# Reading the interface between a minibinder and a MarR regulator

The surface that the binder covers is mostly helical, with nonpolar and aromatic side chains set among charged ones and a short loop along one edge. It belongs to a MarR-family DNA-binding transcriptional regulator from Pseudovibrio, possibly just one domain of the protein. The minibinder has 67 residues and four helices.

Target sequence: MLKKPESKTELLYAGIQMTRPLLRTISMCVEADLEGTDLTLGQRAVMEAALVLEQATAPELTDFLQLKRQFVAKMLKELLDKKMVEQLSNPRHKRSVFYRLTPDGKALIKKVRTAEMNKVEEFAQSFSDEEVETYYRMQCVLNDALAKRS

Starting binder sequence: MSFIEFFKKFANSERGILIVIKATFFFRRKAKKDGSEKAKKYFKDFLRIAKKFFPKLSKFFDYMLKN

In silico complex, binder last:
Amino acid sequence: MLKKPESKTELLYAGIQMTRPLLRTISMCVEADLEGTDLTLGQRAVMEAALVLEQATAPELTDFLQLKRQFVAKMLKELLDKKMVEQLSNPRHKRSVFYRLTPDGKALIKKVRTAEMNKVEEFAQSFSDEEVETYYRMQCVLNDALAKRS
Amino acid sequence: MSFIEFFKKFANSERGILIVIKATFFFRRKAKKDGSEKAKKYFKDFLRIAKKFFPKLSKFFDYMLKN
Repeated sequence: MLKKPESKTELLYAGIQMTRPLLRTISMCVEADLEGTDLTLGQRAVMEAALVLEQATAPELTDFLQLKRQFVAKMLKELLDKKMVEQLSNPRHKRSVFYRLTPDGKALIKKVRTAEMNKVEEFAQSFSDEEVETYYRMQCVLNDALAKRS
Repeated sequence: MSFIEFFKKFANSERGILIVIKATFFFRRKAKKDGSEKAKKYFKDFLRIAKKFFPKLSKFFDYMLKN
């Protein structure tokens, strides 16, 4: 027998309550996806920043990403060791170097982006354009409302 | 833990910060590649919300929107 509830209100409440477990599950899936690549999230962030900036010193990357200085330095060392980034002389300051992606680094980041997009596209096949647009609009509205209450 | 406490903890975590950074690069690429007003609106909406939950990244978000 079907229950005759205030189904709109009950569904909205249930959807909001599912946010915490959904975010935790998404976080775990992101980690699992990276296990199939040669990149951590931190390494990817630094590579993406280096693409946007074209070349940058370690302080510039740190300031751009708003991450901890030592974390960015560790990621750069790991990326150098993997030959995904390279150092360039800084003609203005002998004691600092520029970092940029190598050709292999550019190829890897493009491959990772494509794999990510393919998974999203595959998942999106289950939904209409209208469903996805409505979901996005509702997420904006709900996040705005929840942020004001904090 | 309440919803607000959970989100604040996530937003202050290194993992949460890295995930929002990744999402920002994704949406920016789509907005630039697509070029449509709809894609630009979605990026602006994402950044507006992201700034509320990740205020420490406001400088990063402002740069990505402008450039």

All structures here are computer predictions, and each outcome is calculated from the modelled interface, not measured. Every mutant is made from, and compared with, the best design so far, called the parent sequence. Changes are always in the binder, and the target's residues are marked as such.

## Helices 1 and 2

Problem: What happens with serine in place of Ile19, in helix 2?

Solution: The mutant scores far below the parent sequence. Ile19 rests against target Ser27, whereas with serine the binder cannot be placed reliably on the target. A small polar side chain probably leaves unfilled the space that branched isoleucine occupies.

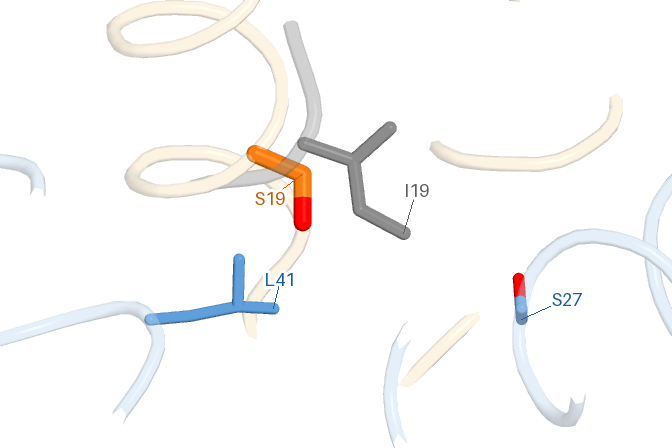
Serine in place of Ile19 near target Ser27 and Leu41; in the close-ups, the old side chain is gray, the new one orange and the target's residues blue. Each close-up shows one of several predicted models, with close polar atoms joined by dashes; the discussion ignores those that don't recur across predictions.

Problem: How does the binder fare with threonine in place of Ile4 (helix 1) and lysine in place of Arg15 (helix 2)?

Solution: It is predicted to bind much more weakly, with no dependable bound arrangement. In the parent sequence, Ile4 touches target Ser150, while Arg15 lies along target Ser27 and forms a salt bridge with target Glu31. Lysine keeps the charge but lacks arginine's broad hydrogen-bonding tip. That may matter, although neither change is tested alone.

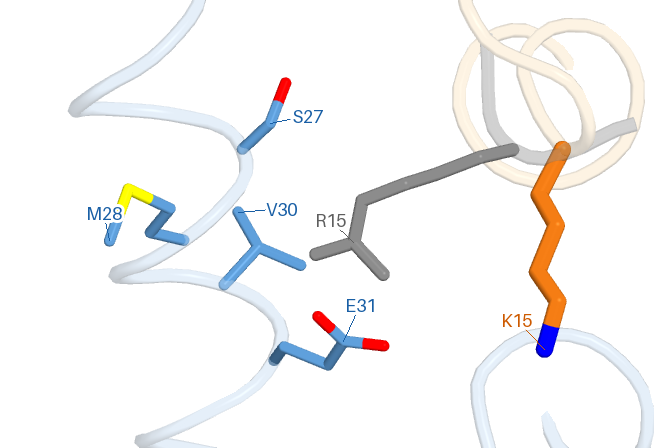
Lysine in place of Arg15, with target Ser27, Met28, Val30 and Glu31.

Problem: What follows from histidine in place of Phe7 (helix 1) together with tryptophan in place of Ile21 (helix 2)?

Solution: The pair is expected to reduce affinity sharply. Phe7 covers target Thr19 and Leu23, and Ile21 meets target Leu65 and Leu67; the mutant's position is too uncertain to assign contacts. Histidine brings polarity to one largely nonpolar patch and tryptophan brings bulk to another, so either could be responsible.

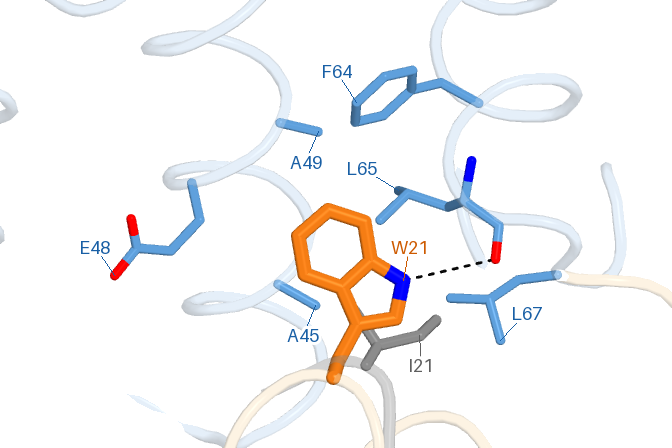
Tryptophan in place of Ile21, with nearby target residues including Phe64, Leu65 and Leu67.

## The edges of the interface

Problem: What is the effect of tyrosine in place of Lys59, in helix 4?

Solution: This mutant is a far poorer predicted binder, and its modelled complex is unreliable. Lys59 pairs with target Asp63 in a salt bridge that neutral tyrosine cannot make, which suggests that the positive charge helps hold this edge.

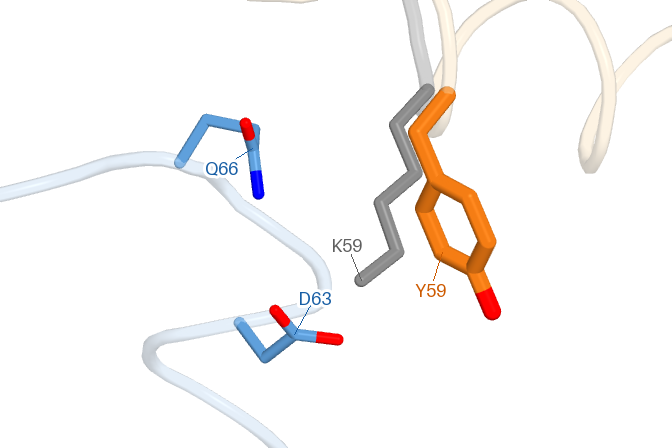
Tyrosine in place of Lys59, with target Asp63 and Gln66.

Problem: What comes of aspartate in place of Glu14 (helix 2) plus threonine in place of Leu57 (the loop before helix 4)?

Solution: Together they are predicted to be harmless, but no better, so the parent sequence stays. Glu14 reaches target Phe71, while the shorter aspartate has no consistent partner. Leu57 leans on target Gln66, which threonine only grazes. New hydrogen bonds elsewhere, including one from Tyr42 to target Glu133, may offset the losses.

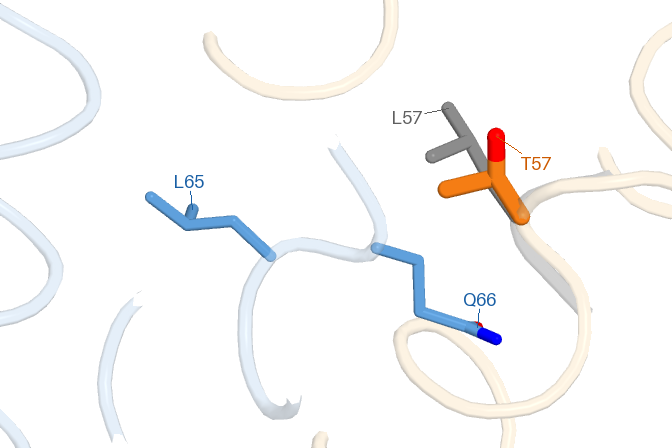
Threonine in place of Leu57, with target Leu65 and Gln66.

Problem: How does a mutant score with alanine in place of Ile17 (helix 2) and methionine in place of Phe53 (helix 3)?

Solution: It scores level with the parent sequence and is not kept. Isoleucine and alanine alike only brush target Leu67. Phe53 lies against target Asn143 and Ala147, whereas methionine retains just a faint contact with Asn143. These peripheral contacts appear to contribute little.

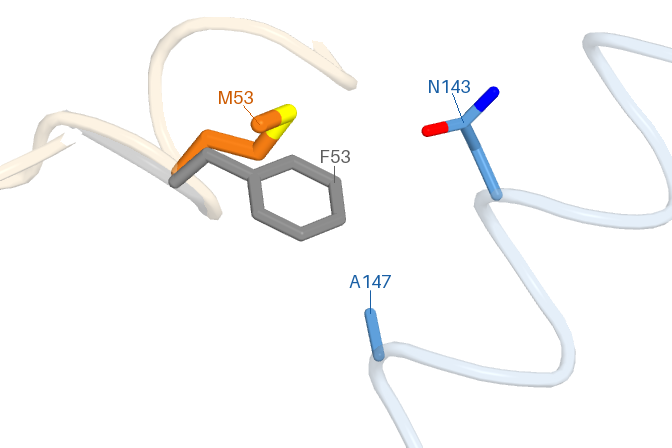
Methionine in place of Phe53, with target Asn143 and Ala147.

Problem: What does methionine in place of Phe27, in helix 2, do?

Solution: The change is expected to enhance affinity, and this mutant becomes the parent sequence. Both side chains merely skim target Tyr136, and Arg28 loses its contact with target Val52, so the contacts do not explain the gain. Flexible methionine may fit better within the binder itself.

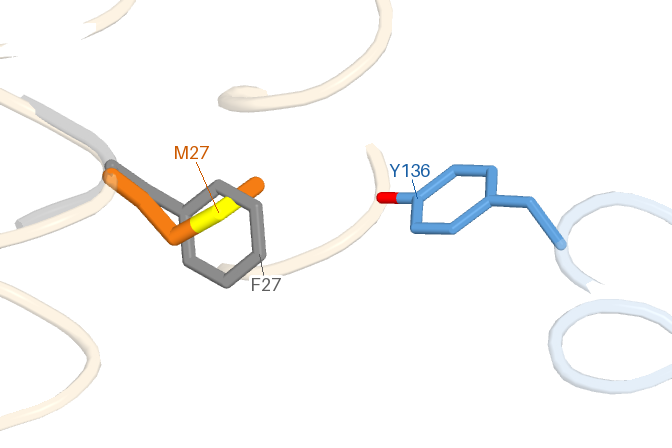
Methionine in place of Phe27, with target Tyr136.

## The central helix and the helices after it

Problem: What is predicted for tryptophan in place of Phe25, in helix 2?

Solution: The change is predicted to be very harmful. Phe25 sits in a pocket lined by target Glu48, Ala49, Val52, Phe64 and Leu65. With tryptophan, no credible binding mode emerges, probably because the double ring is too large for that enclosed space.

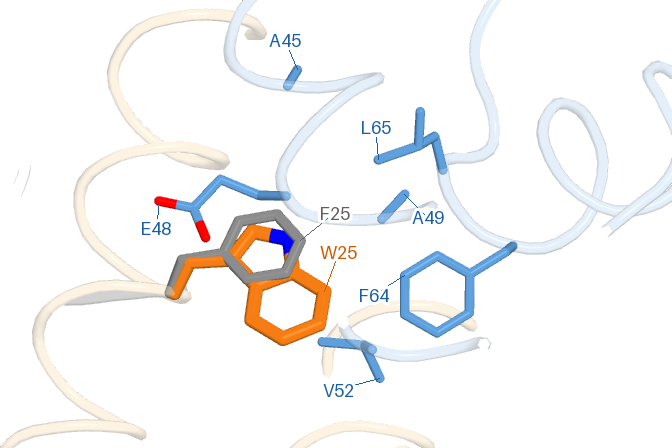
Tryptophan in place of Phe25, with target Ala45, Glu48, Ala49, Val52, Phe64 and Leu65.

Problem: And for phenylalanine in place of Ile49, in helix 3?

Solution: Predicted affinity is about the same, and the parent sequence stands. The ring keeps isoleucine's contacts with target Cys140 and Asn143 and also reaches target Asp144. However, Lys52 loses its salt bridge to that aspartate, and Phe53 loses touch with target Asn143. The gain and losses seem to cancel.

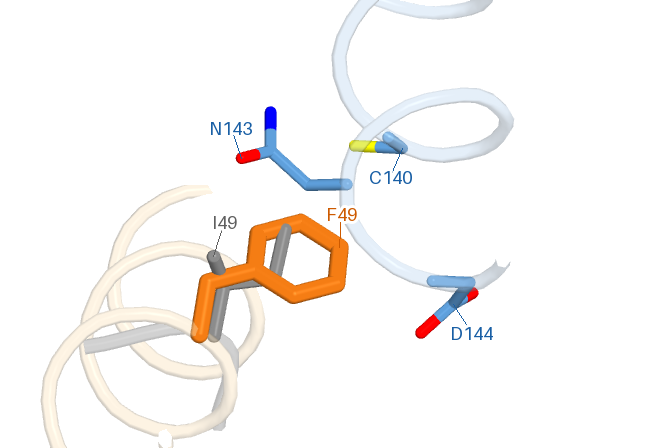
Phenylalanine in place of Ile49, with target Cys140, Asn143 and Asp144.

Problem: How does phenylalanine in place of Leu18, in helix 2, affect the design?

Solution: The mutant is predicted to bind far more weakly and has no well-defined place on the target. Leu18 nestles among target Leu41, Gly42, Leu67 and Phe71. Phenylalanine is also hydrophobic, so its larger, rigid shape is the likely problem.

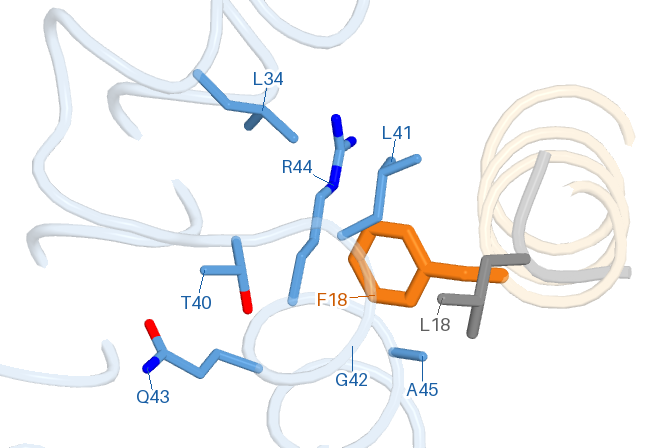
Phenylalanine in place of Leu18, with nearby target residues including Leu41, Gly42 and Ala45.

Problem: What results from serine in place of Lys56, in the loop before helix 4?

Solution: The design scores far below the parent sequence, and its docking becomes uncertain. Lys56 makes only glancing contact with target Gln66, so the contacts do not account for so large a drop. An effect on the loop's shape is possible.

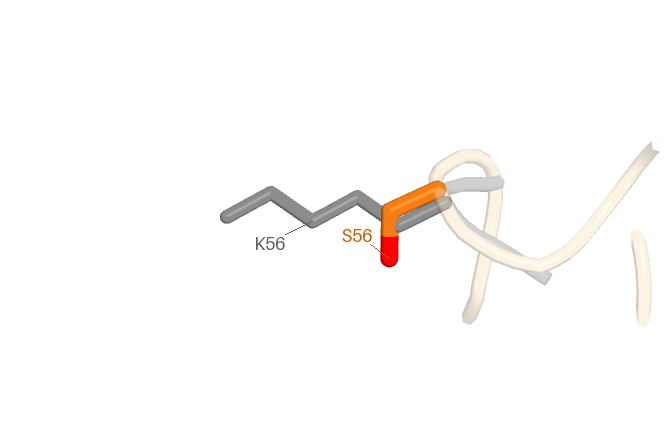
Serine in place of Lys56, with no target residue near enough to be drawn.

Problem: What happens with phenylalanine in place of Tyr63, in helix 4?

Solution: The change is predicted to be harmless, though it offers no gain and is not retained. Tyr63 meets target Phe64, and phenylalanine adds target Val52 and Leu53, while Lys22 loses contact with target Arg44 and Lys59 with target Gln66. This nonpolar patch seems to accept the ring with or without its hydroxyl.

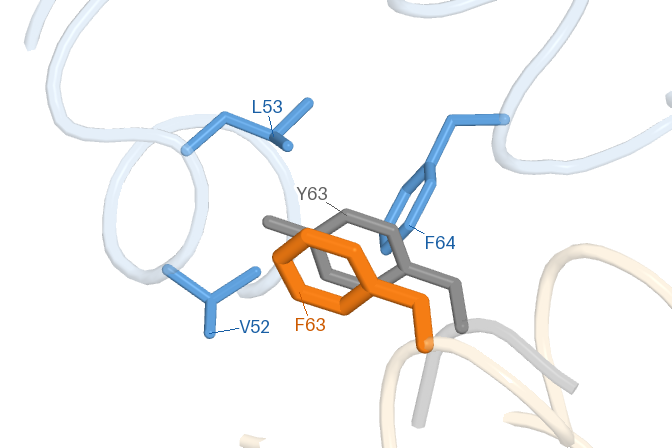
Phenylalanine in place of Tyr63, with target Val52, Leu53 and Phe64.

Problem: How does the binder respond to arginine in place of Tyr42, in helix 3?

Solution: It becomes a much poorer predicted binder. Tyr42 lies against target Tyr136 and shares a backbone hydrogen bond with it; the mutant yields no trustworthy complex. Although target Glu133 offers an opposite charge nearby, flexible arginine apparently cannot substitute for the aromatic ring.

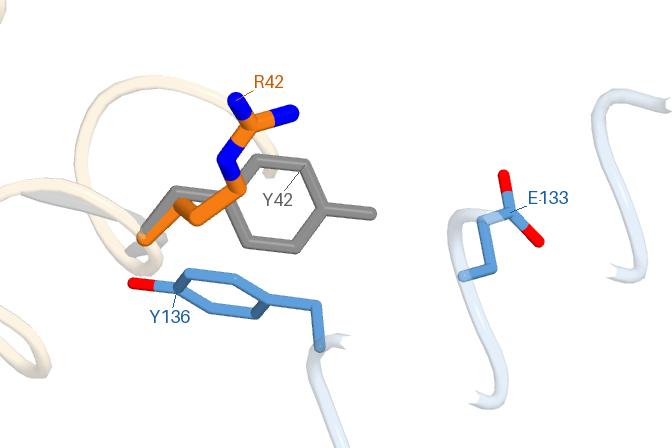
Arginine in place of Tyr42, with target Glu133 and Tyr136.

## The first helix and the region around the second turn

Problem: What is the combined effect of lysine in place of Ile4 (helix 1) and arginine in place of Lys33 (helix 2)?

Solution: The mutant is predicted to bind more tightly, and both changes pass into the parent sequence. Position 4 shifts from target Arg149 to target Ser150. Lys33 has no stable partner, whereas the longer arginine just reaches target Met117. Elsewhere, Ile21 and Leu57 gain contact with target Leu65 as some other contacts fade. The benefit cannot be assigned to either change alone.

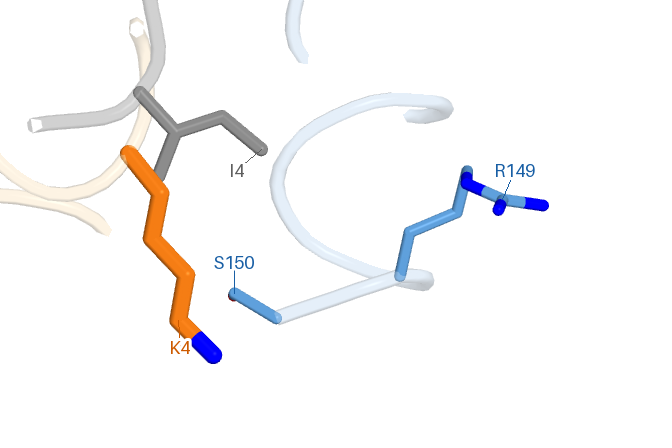
Lysine in place of Ile4, with target Arg149 and Ser150.

Problem: What does leucine in place of Phe46, in helix 3, do?

Solution: It is expected to reduce affinity and is discarded. Phe46 has a backbone hydrogen bond with target Tyr136, but leucine makes only slight contact there, and contacts along helix 2 rearrange. The ring may help position the binder's helices, something the smaller leucine would do less well.

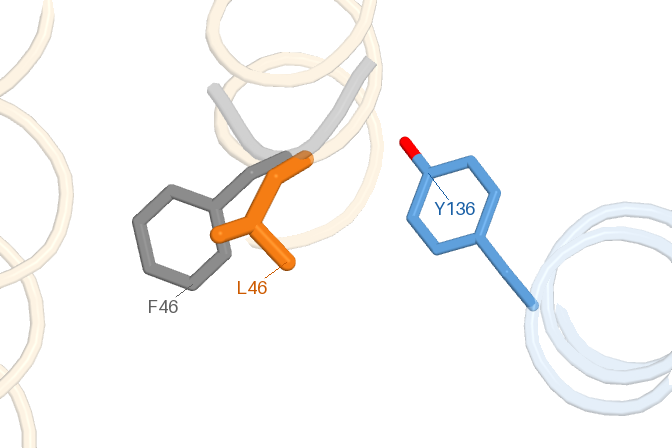
Leucine in place of Phe46, with target Tyr136.

Problem: How does glutamate in place of Arg29, in helix 2, turn out?

Solution: This mutant scores above the parent sequence and replaces it. Arg29 forms salt bridges with target Glu48 and Glu116, but also sits near the like charges of target Arg44 and Arg113. Glutamate instead forms a salt bridge with Arg113 and touches target Met117, while the binder's Arg33 gains a hydrogen bond to target Thr114. Turning repulsion into attraction probably outweighs the lost bridges.

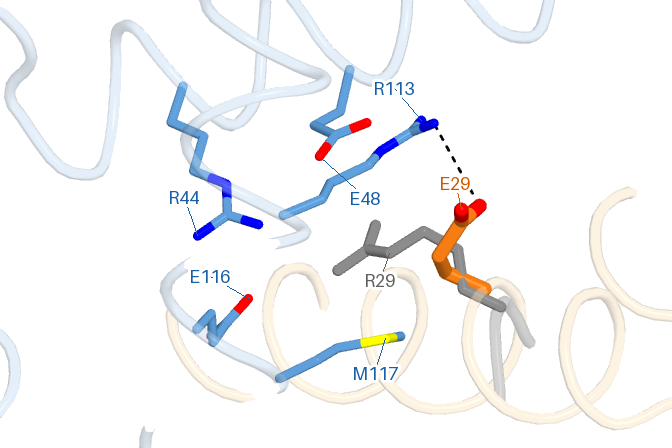
Glutamate in place of Arg29, with target Arg44, Glu48, Arg113, Glu116 and Met117.

## The rim of the contact surface

Problem: What follows from glutamine in place of Glu14, in helix 2?

Solution: The predicted effect is neutral, leaving the parent sequence as it is. Glutamine keeps glutamate's contact with target Phe71 and adds target Leu67. Since the mutant containing aspartate here also scores level with its parent, neither charge nor length looks critical.

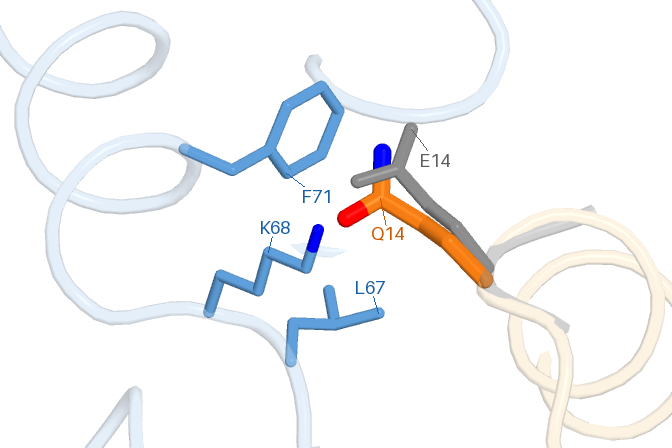
Glutamine in place of Glu14, with target Leu67, Lys68 and Phe71.

Problem: What is the result of leucine in place of Phe3, in helix 1?

Solution: The mutant is an equally good predicted binder and is not adopted. Phe3 spans target Ile16, Gln17 and Arg20, while leucine holds only Arg20. The ring's extra reach evidently adds little at this end of the helix.

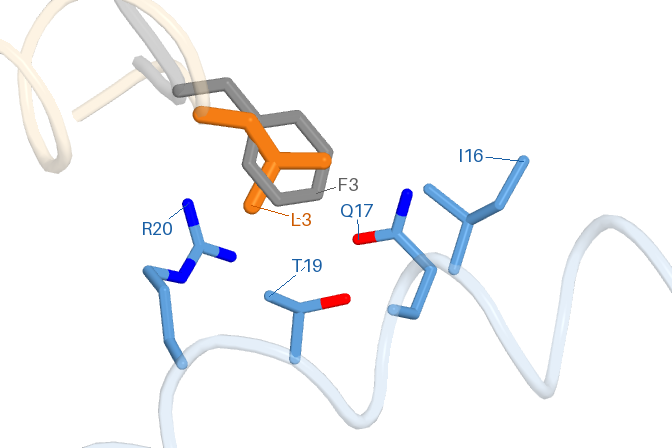
Leucine in place of Phe3, with target Ile16, Gln17, Thr19 and Arg20.

Problem: What about methionine in place of Leu57, in the loop before helix 4?

Solution: No real shift in affinity is expected, so leucine stays. Leu57 touches target Leu65 and Gln66; methionine keeps only Gln66, while Ile21 picks up target Ala45. Taken with the earlier threonine mutant, this suggests a permissive position.

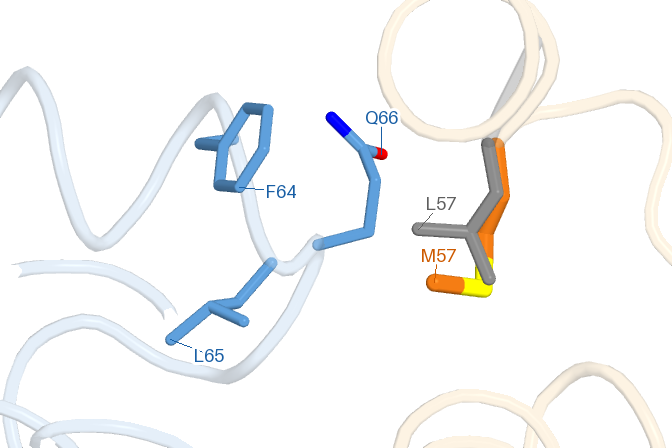
Methionine in place of Leu57, with target Phe64, Leu65 and Gln66.

## What this target wants from a binder

The best design carries lysine in place of Ile4, methionine in place of Phe27, glutamate in place of Arg29 and arginine in place of Lys33. It scores far above the starting design, and its interface is predicted with confidence.

Final binder sequence: MSFKEFFKKFANSERGILIVIKATFFMREKAKRDGSEKAKKYFKDFLRIAKKFFPKLSKFFDYMLKN

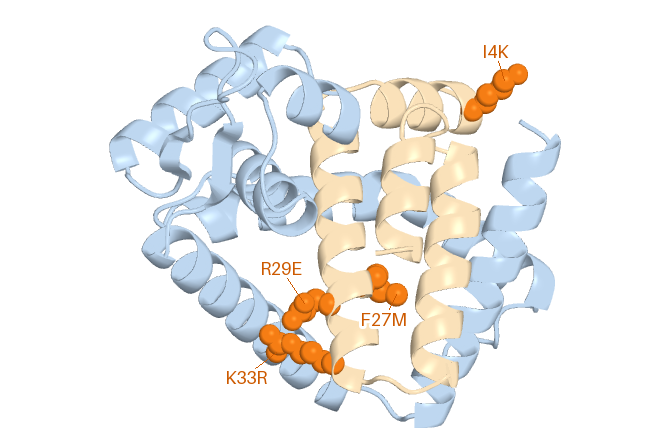
The whole final complex, with the target pale blue, the binder pale orange and the side chains that differ from the start as orange spheres.

The predictions favor closely fitted hydrophobic side chains along helix 2: leucine at 18 against target Leu41 and Leu67, isoleucine at 19 against target Ser27, and phenylalanine at 25 beside target Glu48 and Val52. In helix 3 they favor aromatic rings at 42 and 46, near target Tyr136. Phe7, Arg15 and Ile21 are sensible to keep, although each is changed only as part of a pair.

Around this core, the models prefer complementary charges, with glutamate at 29 facing target Arg113 and lysine at 59 facing target Asp63. They also favor methionine at 27 and lysine at 56, for reasons the contacts do not reveal, and Lys4 with Arg33 as a pair. Positions 3, 14, 49, 57 and 63 tolerate the similar side chains tried there. The predictions argue against larger rings at 18 and 25, a small polar residue at 19, loss of the rings at 42 and 46, loss of the lysines at 56 and 59, and a positive charge at 29.